# Stepwise substitutions in an antibody against a carbon-nitrogen hydrolase family protein

Target, carbon-nitrogen hydrolase family protein from Zunongwangia (possibly one domain of it): MKIALAQLQSESGNIKANMAKHLDFITKAAKDKADFIVFPELSLTNYEPNLAKDLAFDENDGRLEIFKDYSAKYKIAIGLGLPLKMGNQIHIAMVIFKPKSNIQYYFKQYLHEDEVPFFSA

Starting antibody, heavy and light variable domains, each chain numbered sequentially: VH: QVQLVESGPGLVQPSQSLSITCTVSGFSLSSSKIHWVRQSPGKGLEWLGVIYPGGFTLYNAAFISRLSITKDNSKSQVFFKMNSLQPNDTAVYYCDRLRDSDDDDDYWGQGTLVTVSA VL: DVLMTQSPLSLPVSLGDQASISCRSSQTFPPELLDNAIEWYLQKPGQSPKLLIYKLSNRYYGVPDRFSGSGSGTDFTLKISRVEAEDLGVYYCFQGLYPPLTFGGGTKLEIK

Predicted structure:
């Protein structure tokens, strides 16, 4: 199993630009025959606790479809970070895309003190 | 039953913007990607970009500075806008569904000719 | 960008002939990803392009079995076992794997 660790620097709150950066990294990892690429925590938004409510993705957010497509197209697993809204709660989530699989969500269990006002565990 | 129809201005003056509307029927824009491709005598078929069901766009880098693709799912319309046209932008412009890992279907519009006067 | 180069540019044939159209890519595609990469289109006069072959070698809906696709690495081929009048037009290869998606320059299949 070859794993690529993406050293992506996110632009504060700029989801569109950050998504484009993710796609570039995924394409490069696929050319290097990686089986899995992993991005930093909150990689789609940068670390922006104060903006979490405005930046949060919904479950089955349509913007995630391109990562599902890229995972299937390049036969690569993708792990990336985003704030995820579930009901009234916002989680720091790792989202996993695998070829021909449903999207999987994993929530940060142990929040830093500064994150507690903005996120749930 | 699936149909895509491009509607554009036909003639554009140099330096003006091009706007084309793609109207779709027989499927939902909330479930399908729409690509834009143009065809010219000098450059053949060129892929311009794609809009995803959720609204995310990916553009050909050669056009990204002057191209905008948007849509209105409730109207079944995709909007193509390209700025600063030159005579070598004269082409037939298509909106289409391209077959890929997420879409088993391939459908092209009839195309609309855009002429940029010299 | 992945450049797709077709040859020949023009292919004159008689009806009933076998035809072979070549497409070469400027970079290799991983073998496990070829089935997502290489497609062939036919454009008849006055029409938009129509998909013939996808996933390197699969015929699209309604495409006769006289059409076949093959290839590996950077070299891809479309063959027509017995050319019919309805097969005349311009053939394009296409790669759909790496943005920007790119088409070959076309091969015109025409009567001698």

Structures and binding effects alike were computed, not measured; however plausible, they remain predictions.

Step 1. Two substitutions were made together: heavy Gly54 to His and light Pro99 to Lys. The result was a large predicted loss, so the parent sequence stayed as it was. In the parent, heavy Gly54 (CDR-H2) lay lightly against target Gly62, Arg63 and Glu65, and light Pro99 (CDR-L3) lightly against target Tyr70 and Tyr74. With both changed, the model no longer settled on a trustworthy placement, so there were no new contacts to read. Histidine may have been too bulky where glycine had sat, but the pair was not separated.

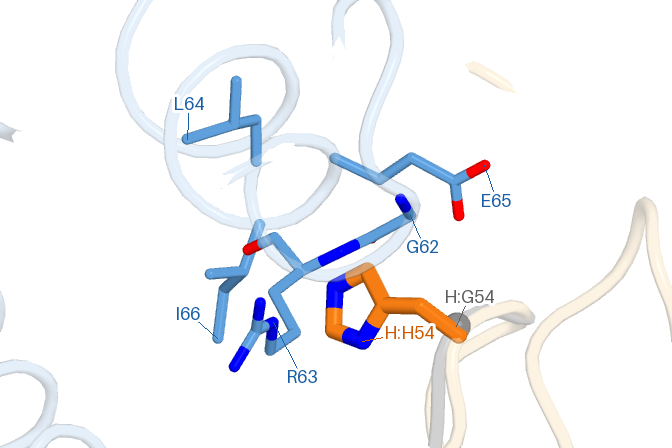
Heavy Gly54 to His, laid onto the earlier pose, near target Gly62, Arg63, Leu64, Glu65 and Ile66; the old side chain is gray, the new one orange and the target's residues blue. Each close-up shows one of several predicted models, with close polar atoms joined by dashes; the description keeps to bonds found in a majority of the models.

Step 2. Three substitutions followed: heavy Lys33 to Arg (CDR-H1), heavy Pro53 to Gly (CDR-H2) and light Leu33 to Asn (CDR-L1). Together they were predicted to be neutral, and the parent sequence was kept. Heavy Lys33 had formed a salt bridge with target Asp69; Arg33 kept it and also packed against that residue. The backbone of heavy Gly53 hydrogen-bonded to target Glu65, which Pro53 had only grazed. Light Leu33 had packed on target Tyr74 and Lys75, whereas Asn33 kept only Tyr74. Gains on the heavy chain may have been offset by the less greasy light-chain residue.

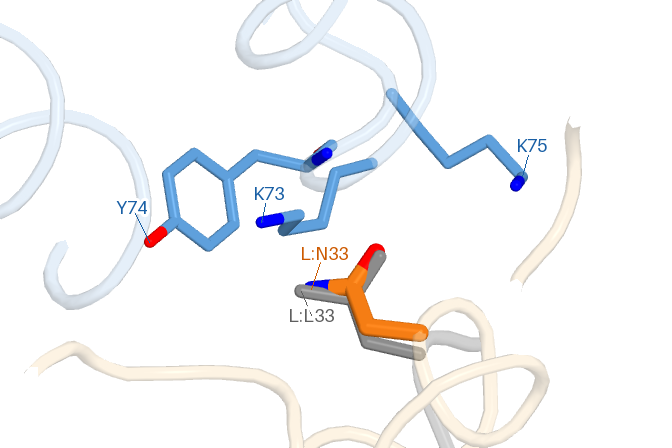
Light Leu33 to Asn, with target Lys73, Tyr74 and Lys75.

Step 3. Heavy Tyr52 was changed to Lys and light Asp35 to Trp. Computed binding went down sharply, and neither substitution was carried forward. Heavy Tyr52 (CDR-H2) had packed on target Ile66 and Asp69 and hydrogen-bonded to Asp69 through its side chain, while light Asp35 (CDR-L1) had formed a salt bridge with target Lys75. The model found no confident arrangement for the double variant. One likely cost is that tryptophan, being uncharged, could not replace the salt bridge to Lys75.

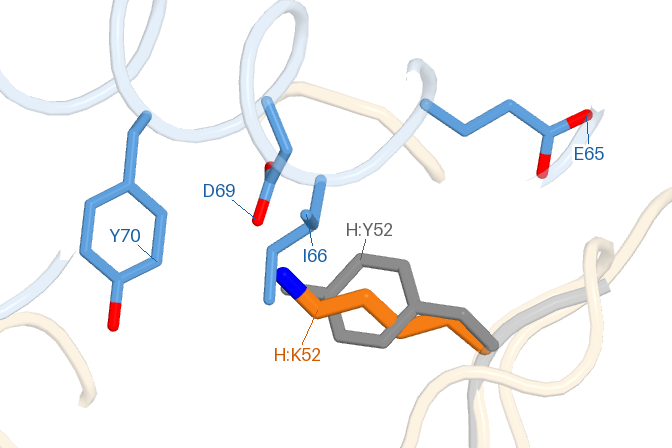
Heavy Tyr52 to Lys, laid onto the earlier pose, with target Glu65, Ile66, Asp69 and Tyr70.

Step 4. A single substitution, heavy Leu58 to Phe (CDR-H2), left the modelled interaction essentially unchanged, and the parent sequence stood. Leu58 had only brushed target Leu23 and Tyr70. Phe58 packed on target Ile66, but the neighboring heavy Phe56 lost its packing on target Leu23. One nonpolar contact was perhaps traded for another, with little net benefit.

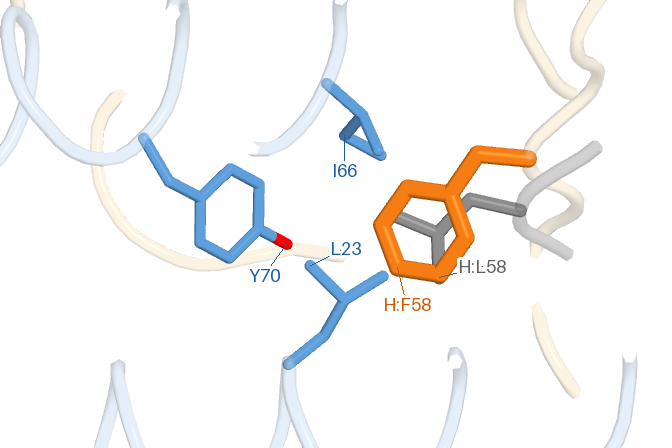
Heavy Leu58 to Phe, with target Leu23, Ile66 and Tyr70.

Step 5. Three heavy-chain substitutions were combined: Pro53 to Gly, Phe56 to Tyr and Ser101 to Pro. This brought a predicted gain, and the triple variant became the parent sequence. The backbone of Gly53 again hydrogen-bonded to target Glu65. Tyr56 packed on target Met19, Leu23 and Ile66, just as Phe56 had. In CDR-H3, Ser101 had lightly touched target Asp69, Ala72 and Lys73, while Pro101 packed firmly on Ala72. A nonpolar proline plausibly suits that alanine better than a polar serine, though the three changes cannot be credited separately.

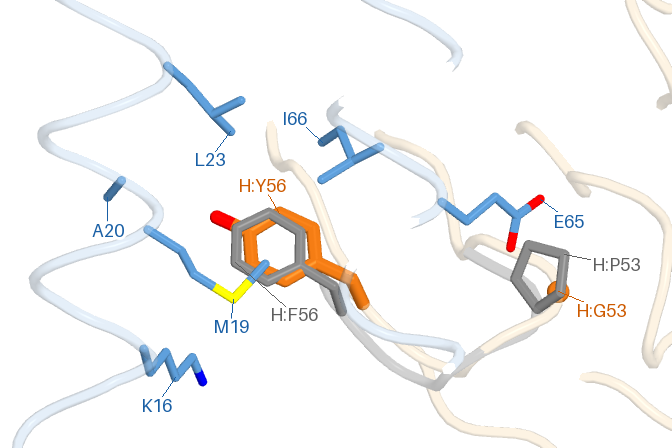
Heavy Phe56 to Tyr and heavy Pro53 to Gly, with target Lys16, Met19, Ala20, Leu23, Glu65 and Ile66.

Step 6. Heavy Lys33 to Arg returned, this time with light Pro31 to Glu (CDR-L1). The modelled interaction got stronger, and both substitutions entered the parent sequence. Heavy Lys33 had paired with target Asp69 alone; Arg33 formed salt bridges with both Glu65 and Asp69 and packed on Asp69. Light Pro31 had grazed target Lys33, while Glu31 made no steady contact. Arginine's positive charge probably suits this acidic pair, but any share owed to light Glu31 remains unknown.

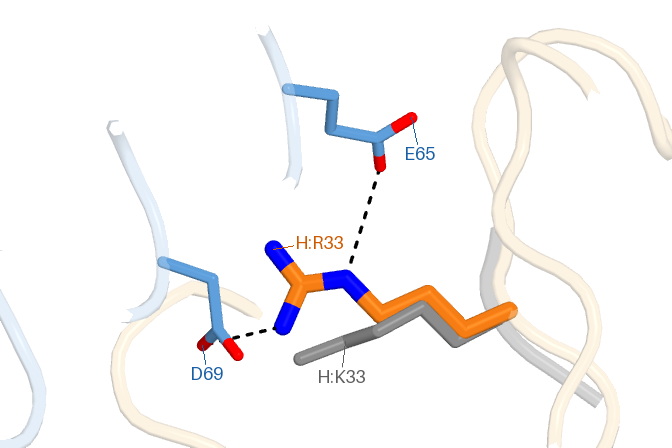
Heavy Lys33 to Arg, with target Glu65 and Asp69.

Step 7. The next substitutions were heavy Gly53 to Leu, light Leu33 to Tyr and light Tyr98 to Gln. They were predicted to impair binding severely, and the parent sequence was retained. The whole pose shifted. Heavy Leu53 packed on target Lys73 in place of Gly53's backbone hydrogen bond to Glu65. Light Tyr33 left target Tyr74 and Lys75 for Phe25. Light Tyr98 (CDR-L3) had packed on target Thr27, Lys31 and Tyr74; Gln98 merely skimmed Glu11 and Lys21. Losing the aromatic ring at light 98 may have contributed, but the three effects are entangled.

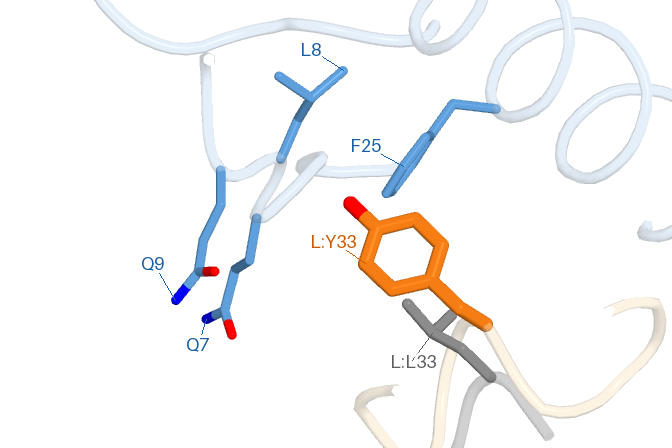
Light Leu33 to Tyr, with the old binder laid onto the new pose, near target Gln7, Leu8, Gln9 and Phe25.

Step 8. Heavy Tyr56 to Trp was tested alone. It was predicted to be deleterious, and Tyr56 stayed. The tyrosine had packed on target Met19, Leu23 and Ile66; the tryptophan kept all three and added Lys16 and Ala20. The contact list therefore does not explain the loss. Perhaps the larger side chain carried a cost that the contacts do not show.

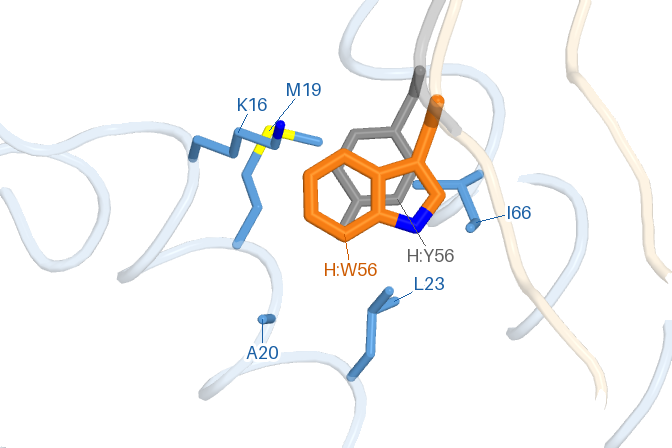
Heavy Tyr56 to Trp, with target Lys16, Met19, Ala20, Leu23 and Ile66.

Step 9. Three light-chain substitutions came together: Leu33 to Pro, Gly96 to Ser and Leu97 to Phe. A large predicted loss followed, leaving the parent sequence unchanged. Leu33's packing on target Tyr74 and Lys75 shrank to a faint touch of Lys73 and Lys75 by Pro33. The backbone of Ser96 gained a hydrogen bond to target Lys73. Phe97 kept the backbone hydrogen bond to target Tyr74 and the packing there, but lost Leu97's packing on Lys73. Light Asp35 also lost its salt bridge with target Lys75, which may have weakened this edge of the interface.

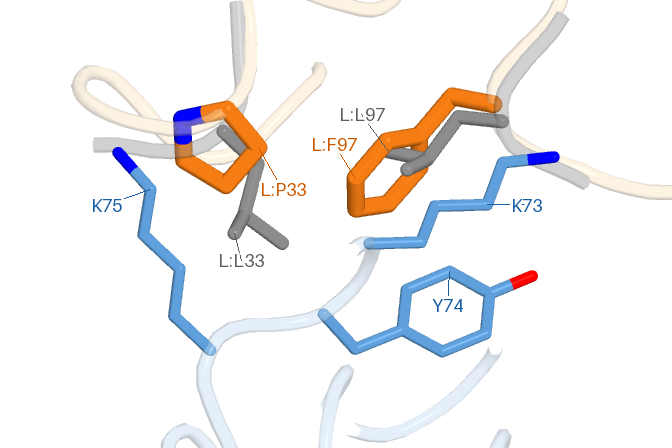
Light Leu97 to Phe and light Leu33 to Pro, with target Lys73, Tyr74 and Lys75.

Step 10. Heavy Leu58 to Val was joined by light Leu33 to Phe and light Gly96 to Pro. Computed binding went down, and none was kept. Heavy Val58 grazed target Ile66 where Leu58 had grazed Tyr70. Light Phe33 packed on target Ala30 and Tyr74 but no longer on Lys75, and Pro96 touched Lys73 as lightly as Gly96 had. These modest changes do not clearly account for the loss, though the bulkier phenylalanine may have fitted less well than leucine.

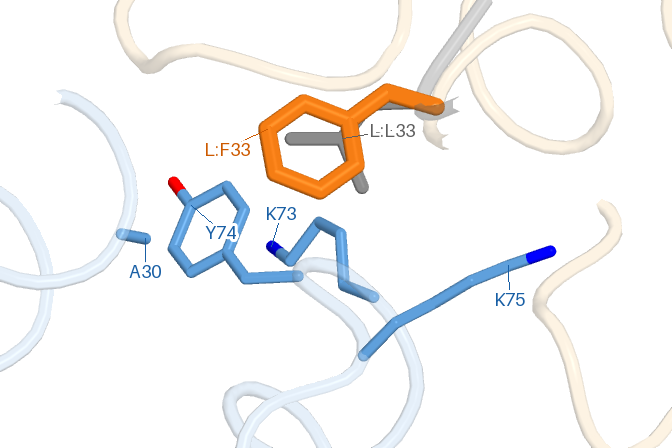
Light Leu33 to Phe, with target Ala30, Lys73, Tyr74 and Lys75.

Step 11. Heavy Gly53 to Arg, light Leu33 to Arg and light Leu97 to Tyr were introduced together. The modelled interaction got much weaker, and the parent sequence remained in place. At stake were the backbone hydrogen bond from heavy Gly53 to target Glu65, light Leu33's packing on target Tyr74 and Lys75, and light Leu97's packing on target Lys73 and Tyr74, with its backbone hydrogen bond to Tyr74. No dependable pose emerged. An arginine at light 33 would probably be repelled by the nearby Lys75.

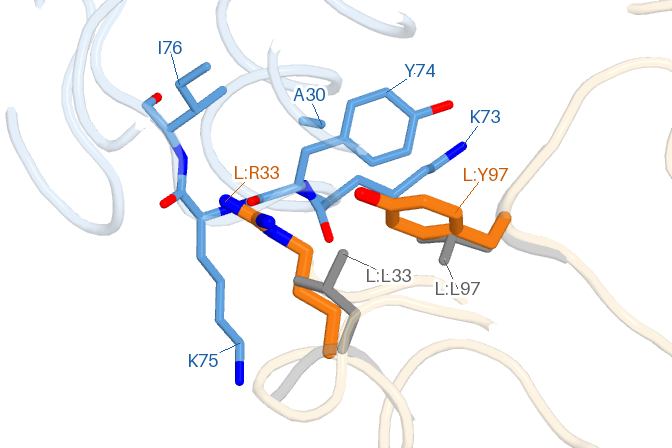
Light Leu33 to Arg and light Leu97 to Tyr, laid onto the earlier pose, with target Ala30, Lys73, Tyr74, Lys75 and Ile76.

Step 12. Heavy Arg33 was replaced by Phe and heavy Tyr52 by Asp. This pair was predicted to be strongly deleterious and was dropped. Arg33 had supplied salt bridges to target Glu65 and Asp69; Tyr52 had packed on Glu65, Ile66 and Asp69 and hydrogen-bonded to Asp69. The model could not place the variant with confidence. The likely problem is charge: the pair removed a positive residue and added a negative one beside two acids.

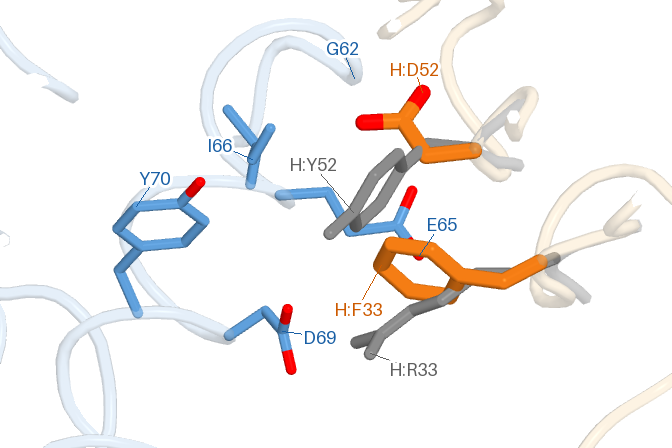
Heavy Arg33 to Phe and heavy Tyr52 to Asp, laid onto the earlier pose, with target Gly62, Glu65, Ile66, Asp69 and Tyr70.

Step 13. Heavy Leu58 to Phe was tried again, now with heavy Pro101 to Gly and light Leu33 to Asp. A large predicted loss resulted, and the parent sequence held. Heavy Phe58 packed on target Leu23 and Ile66, and light Asp33 formed a salt bridge with target Lys75 in place of Leu33's packing. Against that, heavy Gly101 only brushed target Asp69, giving up Pro101's packing on Ala72 and Lys73. Glycine has no side chain to cover those residues, which may be part of the cost.

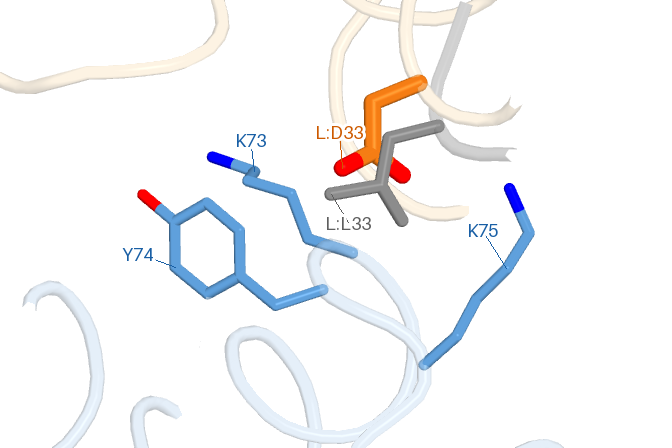
Light Leu33 to Asp, with target Lys73, Tyr74 and Lys75.

Step 14. Heavy Tyr52 to Trp was paired with light Leu97 to Val. Together they were predicted to impair binding badly, so neither was adopted. Tyr52 had combined packing on target Glu65, Ile66 and Asp69 with a hydrogen bond to Asp69; Leu97 had packed on target Lys73 and Tyr74. No reliable pose was obtained. Valine's smaller side chain may have covered too little, but this pair alone cannot show which substitution mattered.

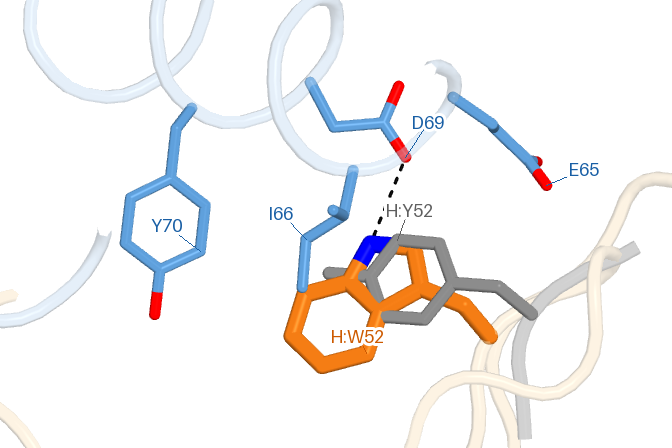
Heavy Tyr52 to Trp, with target Glu65, Ile66, Asp69 and Tyr70.

Step 15. Light Leu97 to Val was then made alone. The predicted loss was again large, and Leu97 stayed. The binder took up a different pose, in which Val97 only skimmed target Asp24, far from Leu97's packing and backbone hydrogen bond at Tyr74. Here the loss belongs to the valine, perhaps because it is too small to hold this spot. That would be enough to explain step 14, so the effect of heavy Trp52 stays open.

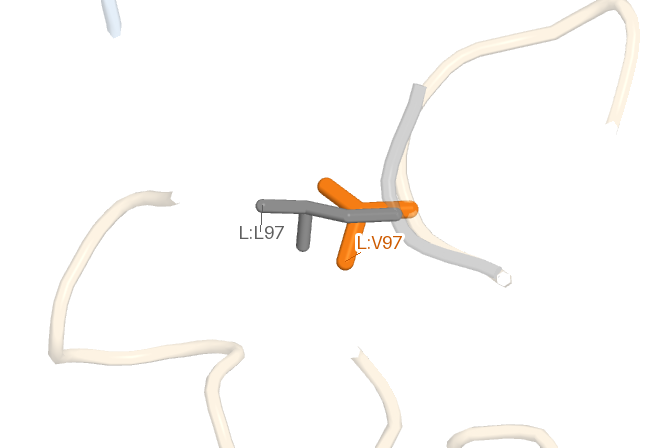
Light Leu97 to Val, with the old binder laid onto the new pose; no target residue is close enough to be drawn.

Step 16. Heavy Asp102 to Tyr (CDR-H3) was also made alone. It was predicted to be beneficial and was taken into the parent sequence. Asp102 had sat close to target Asp69, a residue of like charge. Tyr102 instead packed on target Lys68, Ala72 and Lys100, and the backbone of neighboring heavy Pro101 gained a hydrogen bond to Lys100. Relief from charge repulsion probably helped.

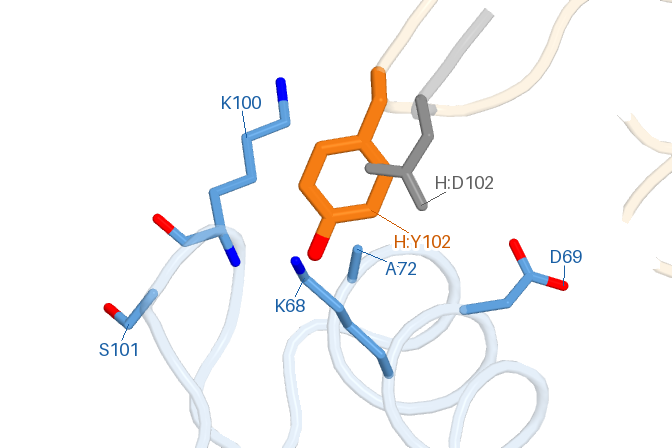
Heavy Asp102 to Tyr, with target Lys68, Asp69, Ala72, Lys100 and Ser101.

The variant from step 16 was the best overall, with a modelled interaction far stronger than that of the starting antibody. It carries heavy Arg33, Gly53, Tyr56, Pro101 and Tyr102, and light Glu31: VH: QVQLVESGPGLVQPSQSLSITCTVSGFSLSSSRIHWVRQSPGKGLEWLGVIYGGGYTLYNAAFISRLSITKDNSKSQVFFKMNSLQPNDTAVYYCDRLRDPYDDDDYWGQGTLVTVSA VL: DVLMTQSPLSLPVSLGDQASISCRSSQTFPEELLDNAIEWYLQKPGQSPKLLIYKLSNRYYGVPDRFSGSGSGTDFTLKISRVEAEDLGVYYCFQGLYPPLTFGGGTKLEIK

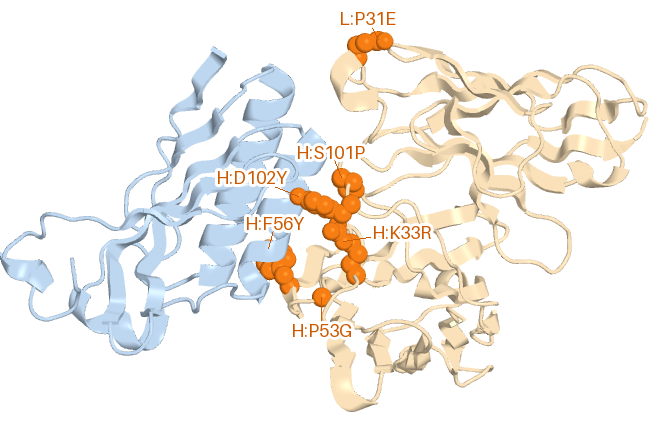
The whole final complex, target pale blue and binder pale orange, with the side chains that differ from the start as orange spheres.

What does this target want from a binder? Around target Glu65 and Asp69, the predictions favor a positive side chain at heavy 33, with arginine in the best design, and a tyrosine at heavy 52, although replacements there were never tested alone. Added negative charge is best avoided here. Glycine at heavy 53 lets the backbone reach Glu65; larger residues appeared only in losing combinations. At heavy 56, over Met19, Leu23 and Ile66, tyrosine is favored over tryptophan. Along Ala72, proline at heavy 101 and tyrosine at heavy 102 provide packing, and only the tyrosine's benefit was isolated. On the light chain, leucine at 97 is the clearest requirement, since valine alone was costly. Leucine at 33 also looks preferable: asparagine was neutral in company, and every other replacement sat in a losing combination. Light Asp35 suits Lys75 by charge, and light Tyr98 packs near Tyr74, but the evidence for both comes from combined changes. Heavy 58 appears more forgiving, as phenylalanine alone was neutral.